# Designing a nanobody against a thioredoxin family protein

The target is a thioredoxin family protein from Gemmatimonadota, possibly a single domain of it. The binding site is mostly helical, with some loop residues, and combines hydrophobic and polar side chains with arginines and lysines.

Target sequence: MQDRYQSAPTLREMIAGAQTNPALWASIRERATVSDDAVRRVEQLGGHWHLLVISADWCIDSMSLVPYLDALAERAGNLDLRIVDRDQNLDLMDAHLSPTGKRAIPVVVVYDEQFEDRGMWGSRPKALQDFIDGEGKTLPKDELMKAKRRWYSTDKGRSTVEEVIALLERVAAETPAHS

Starting nanobody: DVQLVESGGGLVQAGGSLRVSCAASGRTSSIHVMGWFRQAPGKEREFVAAIDVFFGDTYYADSVKGRFTISRDSAKNTVYLQMNSLKPEDTAVYYCAAATFFDYDLIEKESGYDYWGQGTQVTVSS

Predicted starting complex, target first:
Amino acid sequence: MQDRYQSAPTLREMIAGAQTNPALWASIRERATVSDDAVRRVEQLGGHWHLLVISADWCIDSMSLVPYLDALAERAGNLDLRIVDRDQNLDLMDAHLSPTGKRAIPVVVVYDEQFEDRGMWGSRPKALQDFIDGEGKTLPKDELMKAKRRWYSTDKGRSTVEEVIALLERVAAETPAHS
Amino acid sequence: DVQLVESGGGLVQAGGSLRVSCAASGRTSSIHVMGWFRQAPGKEREFVAAIDVFFGDTYYADSVKGRFTISRDSAKNTVYLQMNSLKPEDTAVYYCAAATFFDYDLIEKESGYDYWGQGTQVTVSS
């Protein structure tokens, strides 16, 4: 896993090769901010954590949330992030299926300093998923997609960053197998 | 930087139609949203319509829905506002605006826009 992770693109490298909306990806990343408290919470965990994102450049959810996780990783001294294409990494994707057994993206896989798989997050913040599964089911597809974009724009990455930090806090408190 | 130049304003009778346009130049690749605001004499400048450059989603003030249509020619970096069924209360200076960051909360607010044109007068006679 270590060699594969270290060979995976950074977000900057993925955007440079993106076929779908590279300018929008770049603009969201450039403006993405995270709170000082979020950075402090990650640094207080100790150790070093690796986030592997399984995604695609066409994925609206990924475009809306990964830039904020990258901004967190840039500021926290003990966190980094890499991103890979789902369809070119089906072995990783199939190890991280949704609860209903689907190849849902994005997935954020958490590796510890020994590159042991400690857990995963995805594919959307809970509040957004609850909207989609409830009120959103009555919307035409185009209206639902517009509502999702509005939700992410208003949230400004806050829900995603909080949920990923909460995962990191839970896994950091756990003793890894064979360690 | 971005420059915005409006054109197509003028005098029109109530019930008539008019099309205004806004050409963008300079660092146009930085533009995420183009929109129109208007200011009638003695009133605050108000939102009219906007369009994003990535998905083509359109946004309208309630007062113009069904009468005005915003569209974009991406090849020319130009937006158009087709104004139909014009009323005297549509009389205003129409300002083109551009945003370099797409924020849904700010799409109907002046504070969401980084660049502004000089405006074009639209006068609707009764």

Residues are numbered sequentially along each chain, not by an antibody scheme. All structures and changes in binding come from computation, not experiment. Each mutant is made from, and compared with, the best design so far, and all replacements are in the nanobody.

## The aromatic residues and their neighbours

Q: What happens when F55Q in CDR2 joins Y104W in CDR3?

A: The mutant is a far poorer predicted binder, with no reliable placement on the target. Phe55 rested against target Leu24, Ile60 and Arg149, while Tyr104 hydrogen-bonded to target Arg150 and Ser153. Glutamine may be too polar for the first spot, or tryptophan too large for the second.

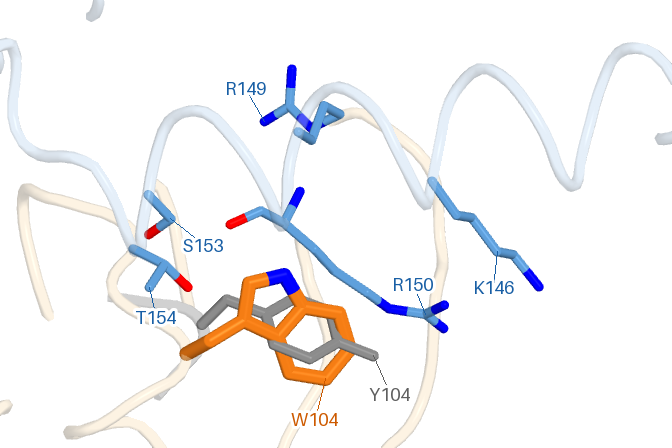
Y104W near target Arg149, Arg150 and Ser153, with the old side chain gray, the new one orange and target residues blue. Only one of the repeated predictions is pictured each time, with dashes for its possible hydrogen bonds; the text goes by what most predictions agree on, which may be fewer bonds.

Q: How does H32N in CDR1 fare with F54L in CDR2?

A: The pair is predicted to be severely damaging. His32 hydrogen-bonded to target Ser27, and Phe54 lay against target Leu24. Both replacements are smaller, but without a trustworthy model of the complex, neither can be singled out.

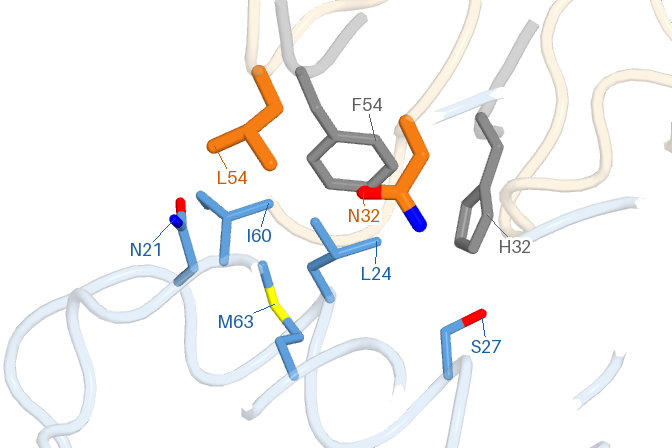
F54L and H32N near target Leu24 and Ser27.

Q: What about F54W and F55D together?

A: Predicted binding is poorer, and the docking becomes uncertain. Both phenylalanines touched target Leu24. Aspartate would bring a charge to that hydrophobic surface, which may be costly, though the bulkier tryptophan could also contribute.

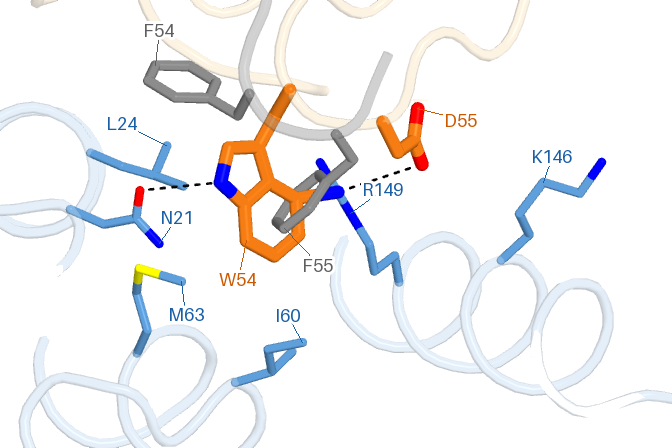
F54W and F55D near target Leu24, Ile60 and Arg149.

Q: How do F101L and D105S affect CDR3?

A: They are predicted to be tolerated, with little change, and are not kept. Phe101 leaned on target Arg31, which leucine only grazes. Asp105 brushed target Thr154, and serine's contacts are similarly faint. Neither original side chain seems essential here.

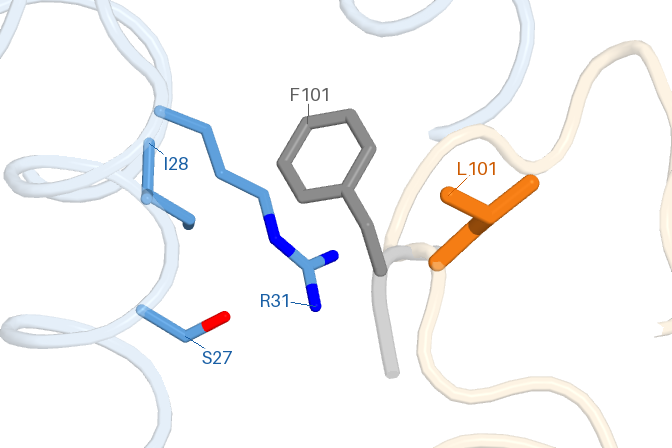
F101L near target Ser27, Ile28 and Arg31.

Q: What follows from S29V in CDR1 with Y104F?

A: This mutant is a better predicted binder and becomes the best design so far. Ser29 had no stable contact, and valine just reaches target Ala23. Phe104 gives up tyrosine's hydrogen bond to target Arg150 but keeps the packing there and the backbone hydrogen bond to target Ser153. The nanobody's Phe102 now meets both residues too. The hydroxyl appears dispensable, though either replacement could account for the gain.

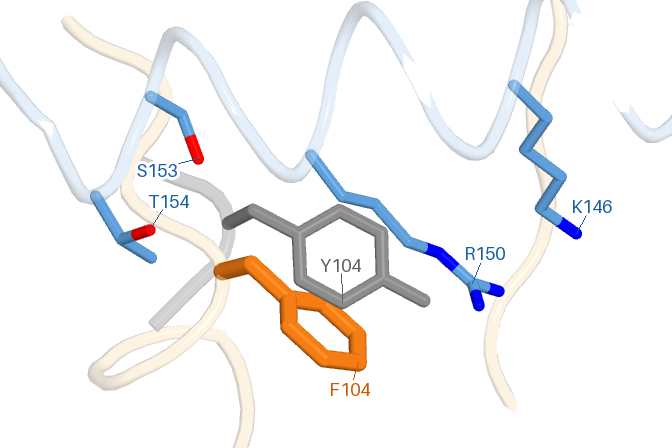
Y104F near target Arg150, Ser153 and Thr154.

## Polar contacts and packing across the loops

Q: What is the effect of T58V in CDR2 with D103Y?

A: Heavy damage is predicted, and no dependable complex emerges. Thr58 hydrogen-bonded to target Lys146 through its backbone, which valine could in principle still do. Tyrosine cannot reproduce Asp103's salt bridge to target Lys156, making that the likelier loss.

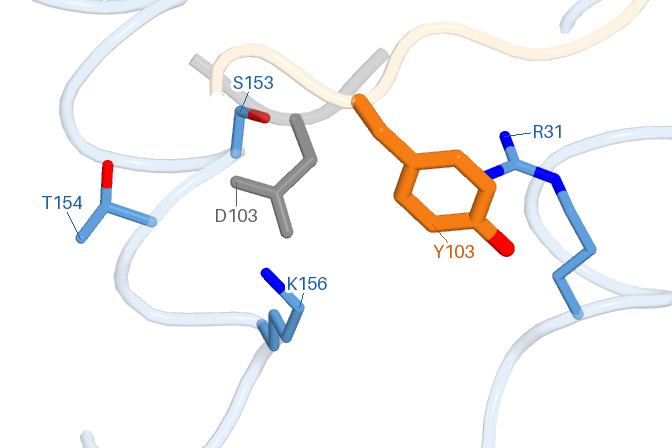
D103Y near target Arg31 and Lys156.

Q: How do T100S and D103N fare in CDR3?

A: Predicted binding falls sharply, leaving the nanobody's position unresolved. Thr100 hydrogen-bonded to target Ser27 and Arg31. Serine retains a hydroxyl, whereas asparagine mimics Asp103's shape without its charge. This suggests that the attraction to target Lys156 matters, although T100S may share the blame.

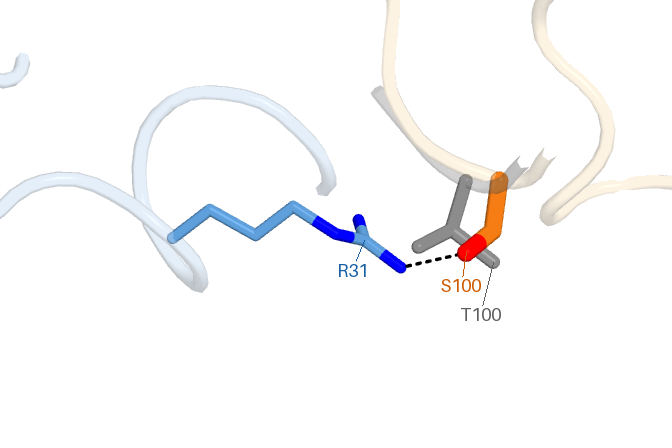
T100S near target Arg31.

Q: And D103L combined with F104S?

A: This is a much poorer predicted binder, with no convincing fit. Leucine cannot form Asp103's salt bridge to target Lys156, and serine lacks the ring that Phe104 laid against target Arg150. Either loss could unsettle CDR3.

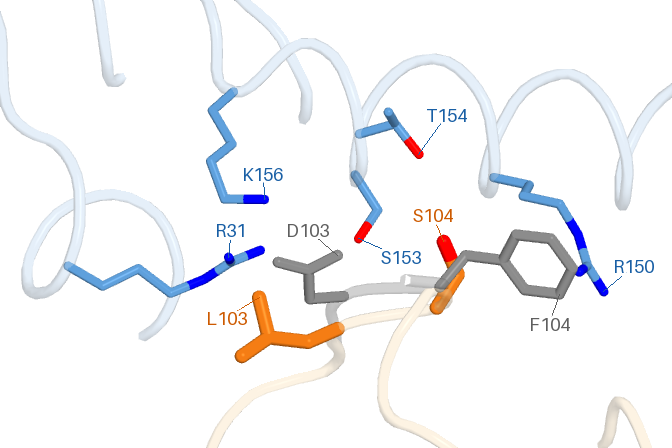
F104S and D103L near target Arg150, Ser153 and Lys156.

Q: What do F55Y and D57L do in CDR2?

A: They are predicted to be damaging. Tyr55 keeps target Ile60 and Arg149 but exchanges Leu24 for Met63. Leu57 touches target Asp142, Met145 and Lys146, without Asp57's salt bridge to Arg149. The nanobody's Asp52 takes over that bridge, but its Thr100 loses its hydrogen bonds and its Phe102 moves from target Arg150 to Arg149. The interface seems to shift into a less favorable arrangement.

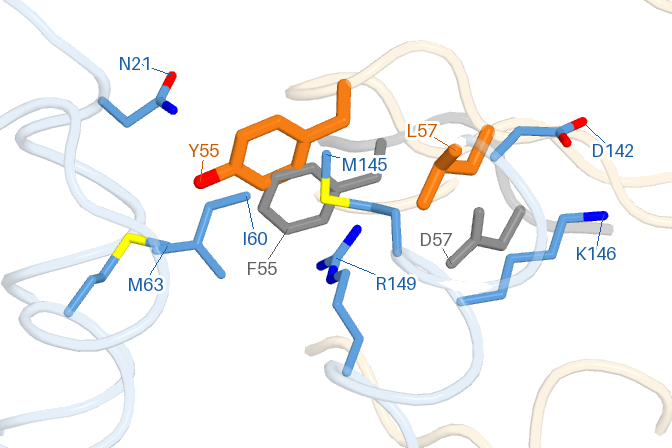
F55Y and D57L near target Ile60, Met63, Lys146 and Arg149.

Q: How does the nanobody respond to F54G with Y59L?

A: The predicted damage is large, and the complex cannot be modelled with confidence. Glycine removes the side chain that met target Leu24 and may loosen CDR2. Leucine replaces a ring that rested on target Lys146, without offering a complementary charge.

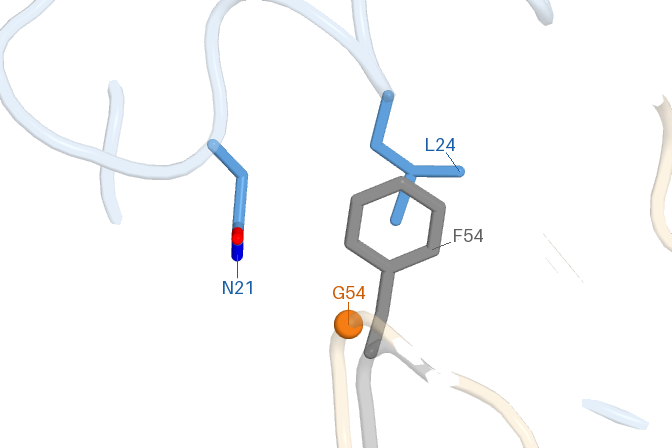
F54G near target Asn21 and Leu24.

Q: What comes of S30W in CDR1 with F104R?

A: The mutant is predicted to bind far more poorly and has no settled orientation. Ser30 only skimmed target Ser27, and tryptophan may not fit there. Arginine at 104 would put a positive charge beside target Arg150, plausibly causing repulsion.

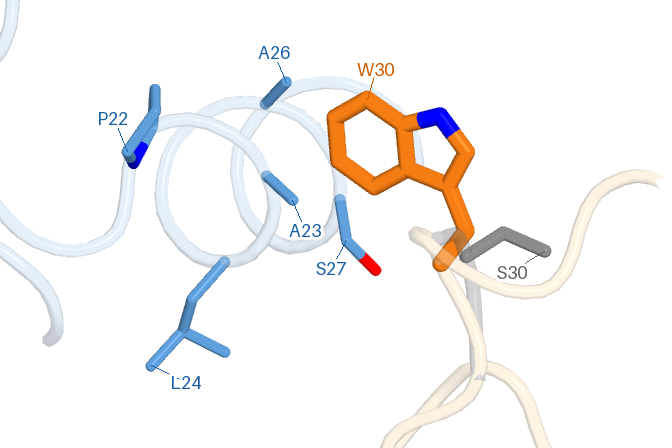
S30W near target Ala23, Leu24 and Ser27, with the mutant laid onto the earlier design's pose.

## The lysine and arginine surface and its surroundings

Q: What results from V33I in CDR1 with Y59E?

A: The pair is predicted to be advantageous, and both replacements are carried forward. Neither valine nor isoleucine at 33 holds a steady target contact. Tyr59 simply lay against target Lys146, whereas glutamate forms salt bridges with Lys146 and Arg150. Matching charges is the likely benefit, though an indirect effect of Ile33 is possible.

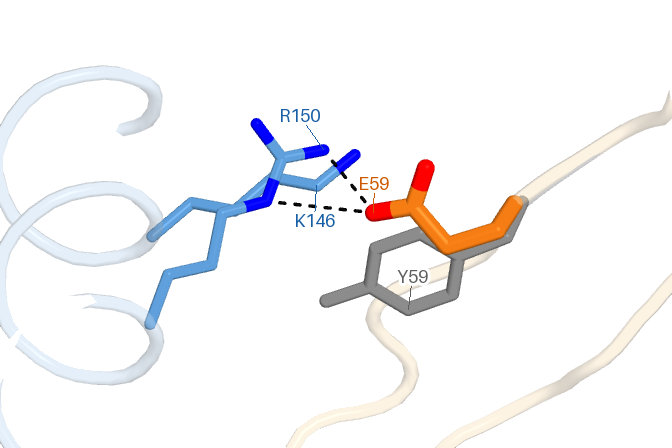
Y59E near target Lys146 and Arg150.

Q: How does F54I fare alongside T58D?

A: The result is a better predicted binder, now the best design so far. Ile54 keeps phenylalanine's contact with target Leu24 but not Ala23. Asp58 preserves the backbone hydrogen bond to target Lys146 and takes over Glu59's salt bridge with it. In CDR3, Phe102 gains a backbone hydrogen bond to target Ser153, and Asp105 a salt bridge to target Lys156. The added acid probably suits this basic surface, but the two replacements are not tested separately.

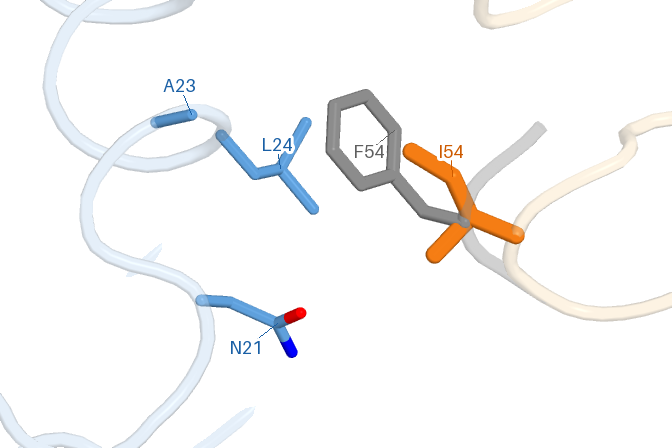
F54I near target Asn21, Ala23 and Leu24.

Q: What happens with D57E and F104H?

A: Predicted binding is far poorer, with no credible docking. Glutamate keeps Asp57's charge, but its extra length may misalign the salt bridge to target Arg149. Histidine offers target Arg150 a smaller, more polar ring than Phe104 did.

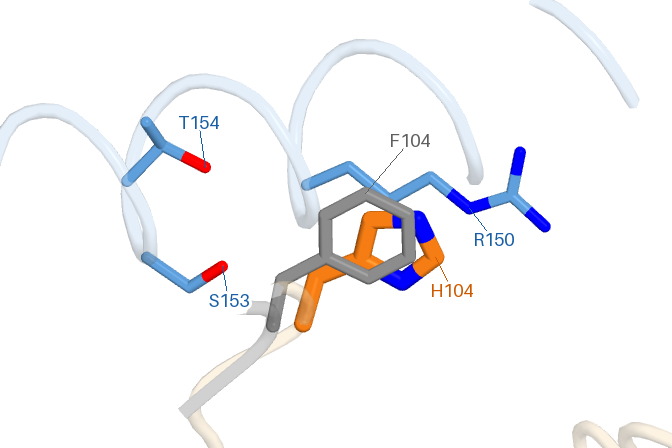
F104H near target Arg150, Ser153 and Thr154.

Q: What about F102Y with D103Y?

A: These replacements are predicted to be very damaging, and the bound arrangement is uncertain. Phe102 nestled against target Arg149 and Ser153, where an added hydroxyl might not fit. The salt bridge from Asp103 to target Lys156 is also forfeited, as in every mutant that replaces this aspartate.

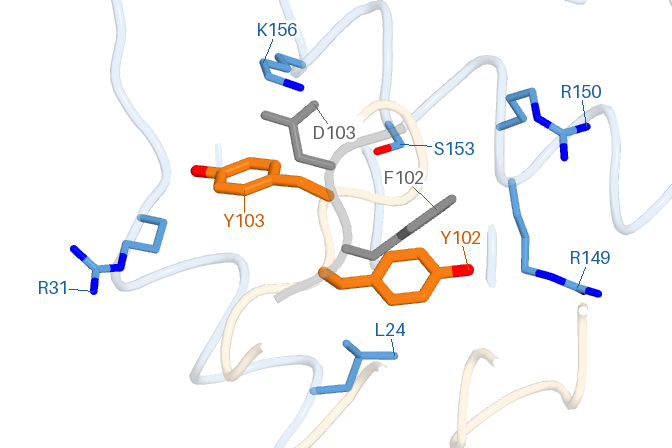
F102Y and D103Y near target Arg149, Ser153 and Lys156.

## What this target wants

The best design overall carries S29V, V33I, F54I, T58D, Y59E and Y104F. It is a far better predicted binder than the start, with a confidently modelled interface.

Final sequence: DVQLVESGGGLVQAGGSLRVSCAASGRTVSIHIMGWFRQAPGKEREFVAAIDVIFGDDEYADSVKGRFTISRDSAKNTVYLQMNSLKPEDTAVYYCAAATFFDFDLIEKESGYDYWGQGTQVTVSS

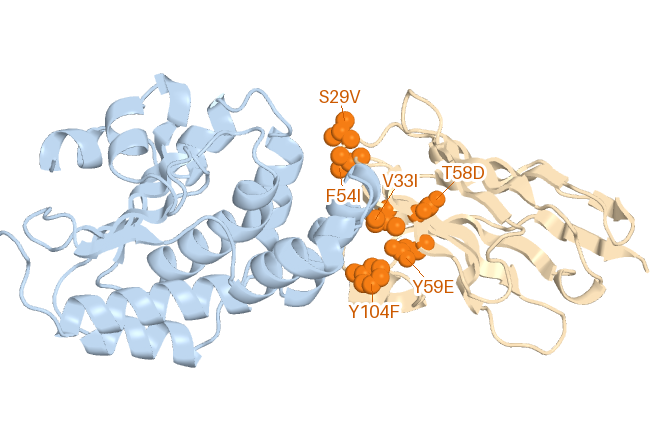
The final complex, with the target pale blue, the nanobody pale orange and side chains that differ from the start as orange spheres.

The predictions favor acidic side chains facing the target's positive charges: Asp57 to target Arg149, Asp58 to Lys146, Glu59 to Arg150, and Asp103 and Asp105 to Lys156. They also favor hydrophobic packing, with Ile54 and Phe55 covering target Leu24, Phe55 reaching target Ile60, and Phe102 and Phe104 against target Arg149 and Arg150, respectively. The nanobody's Phe101, beside target Arg31, appears more forgiving.

The predictions argue against removing the charge at nanobody position 103, changing Asp57, making 55 more polar, or placing tryptophan, serine, histidine or arginine at 104. Hydrophobicity alone is no guarantee at 54, where isoleucine appears in an improved mutant but leucine and tryptophan appear in poorer ones. Because every replacement comes paired with another, these preferences remain inferences.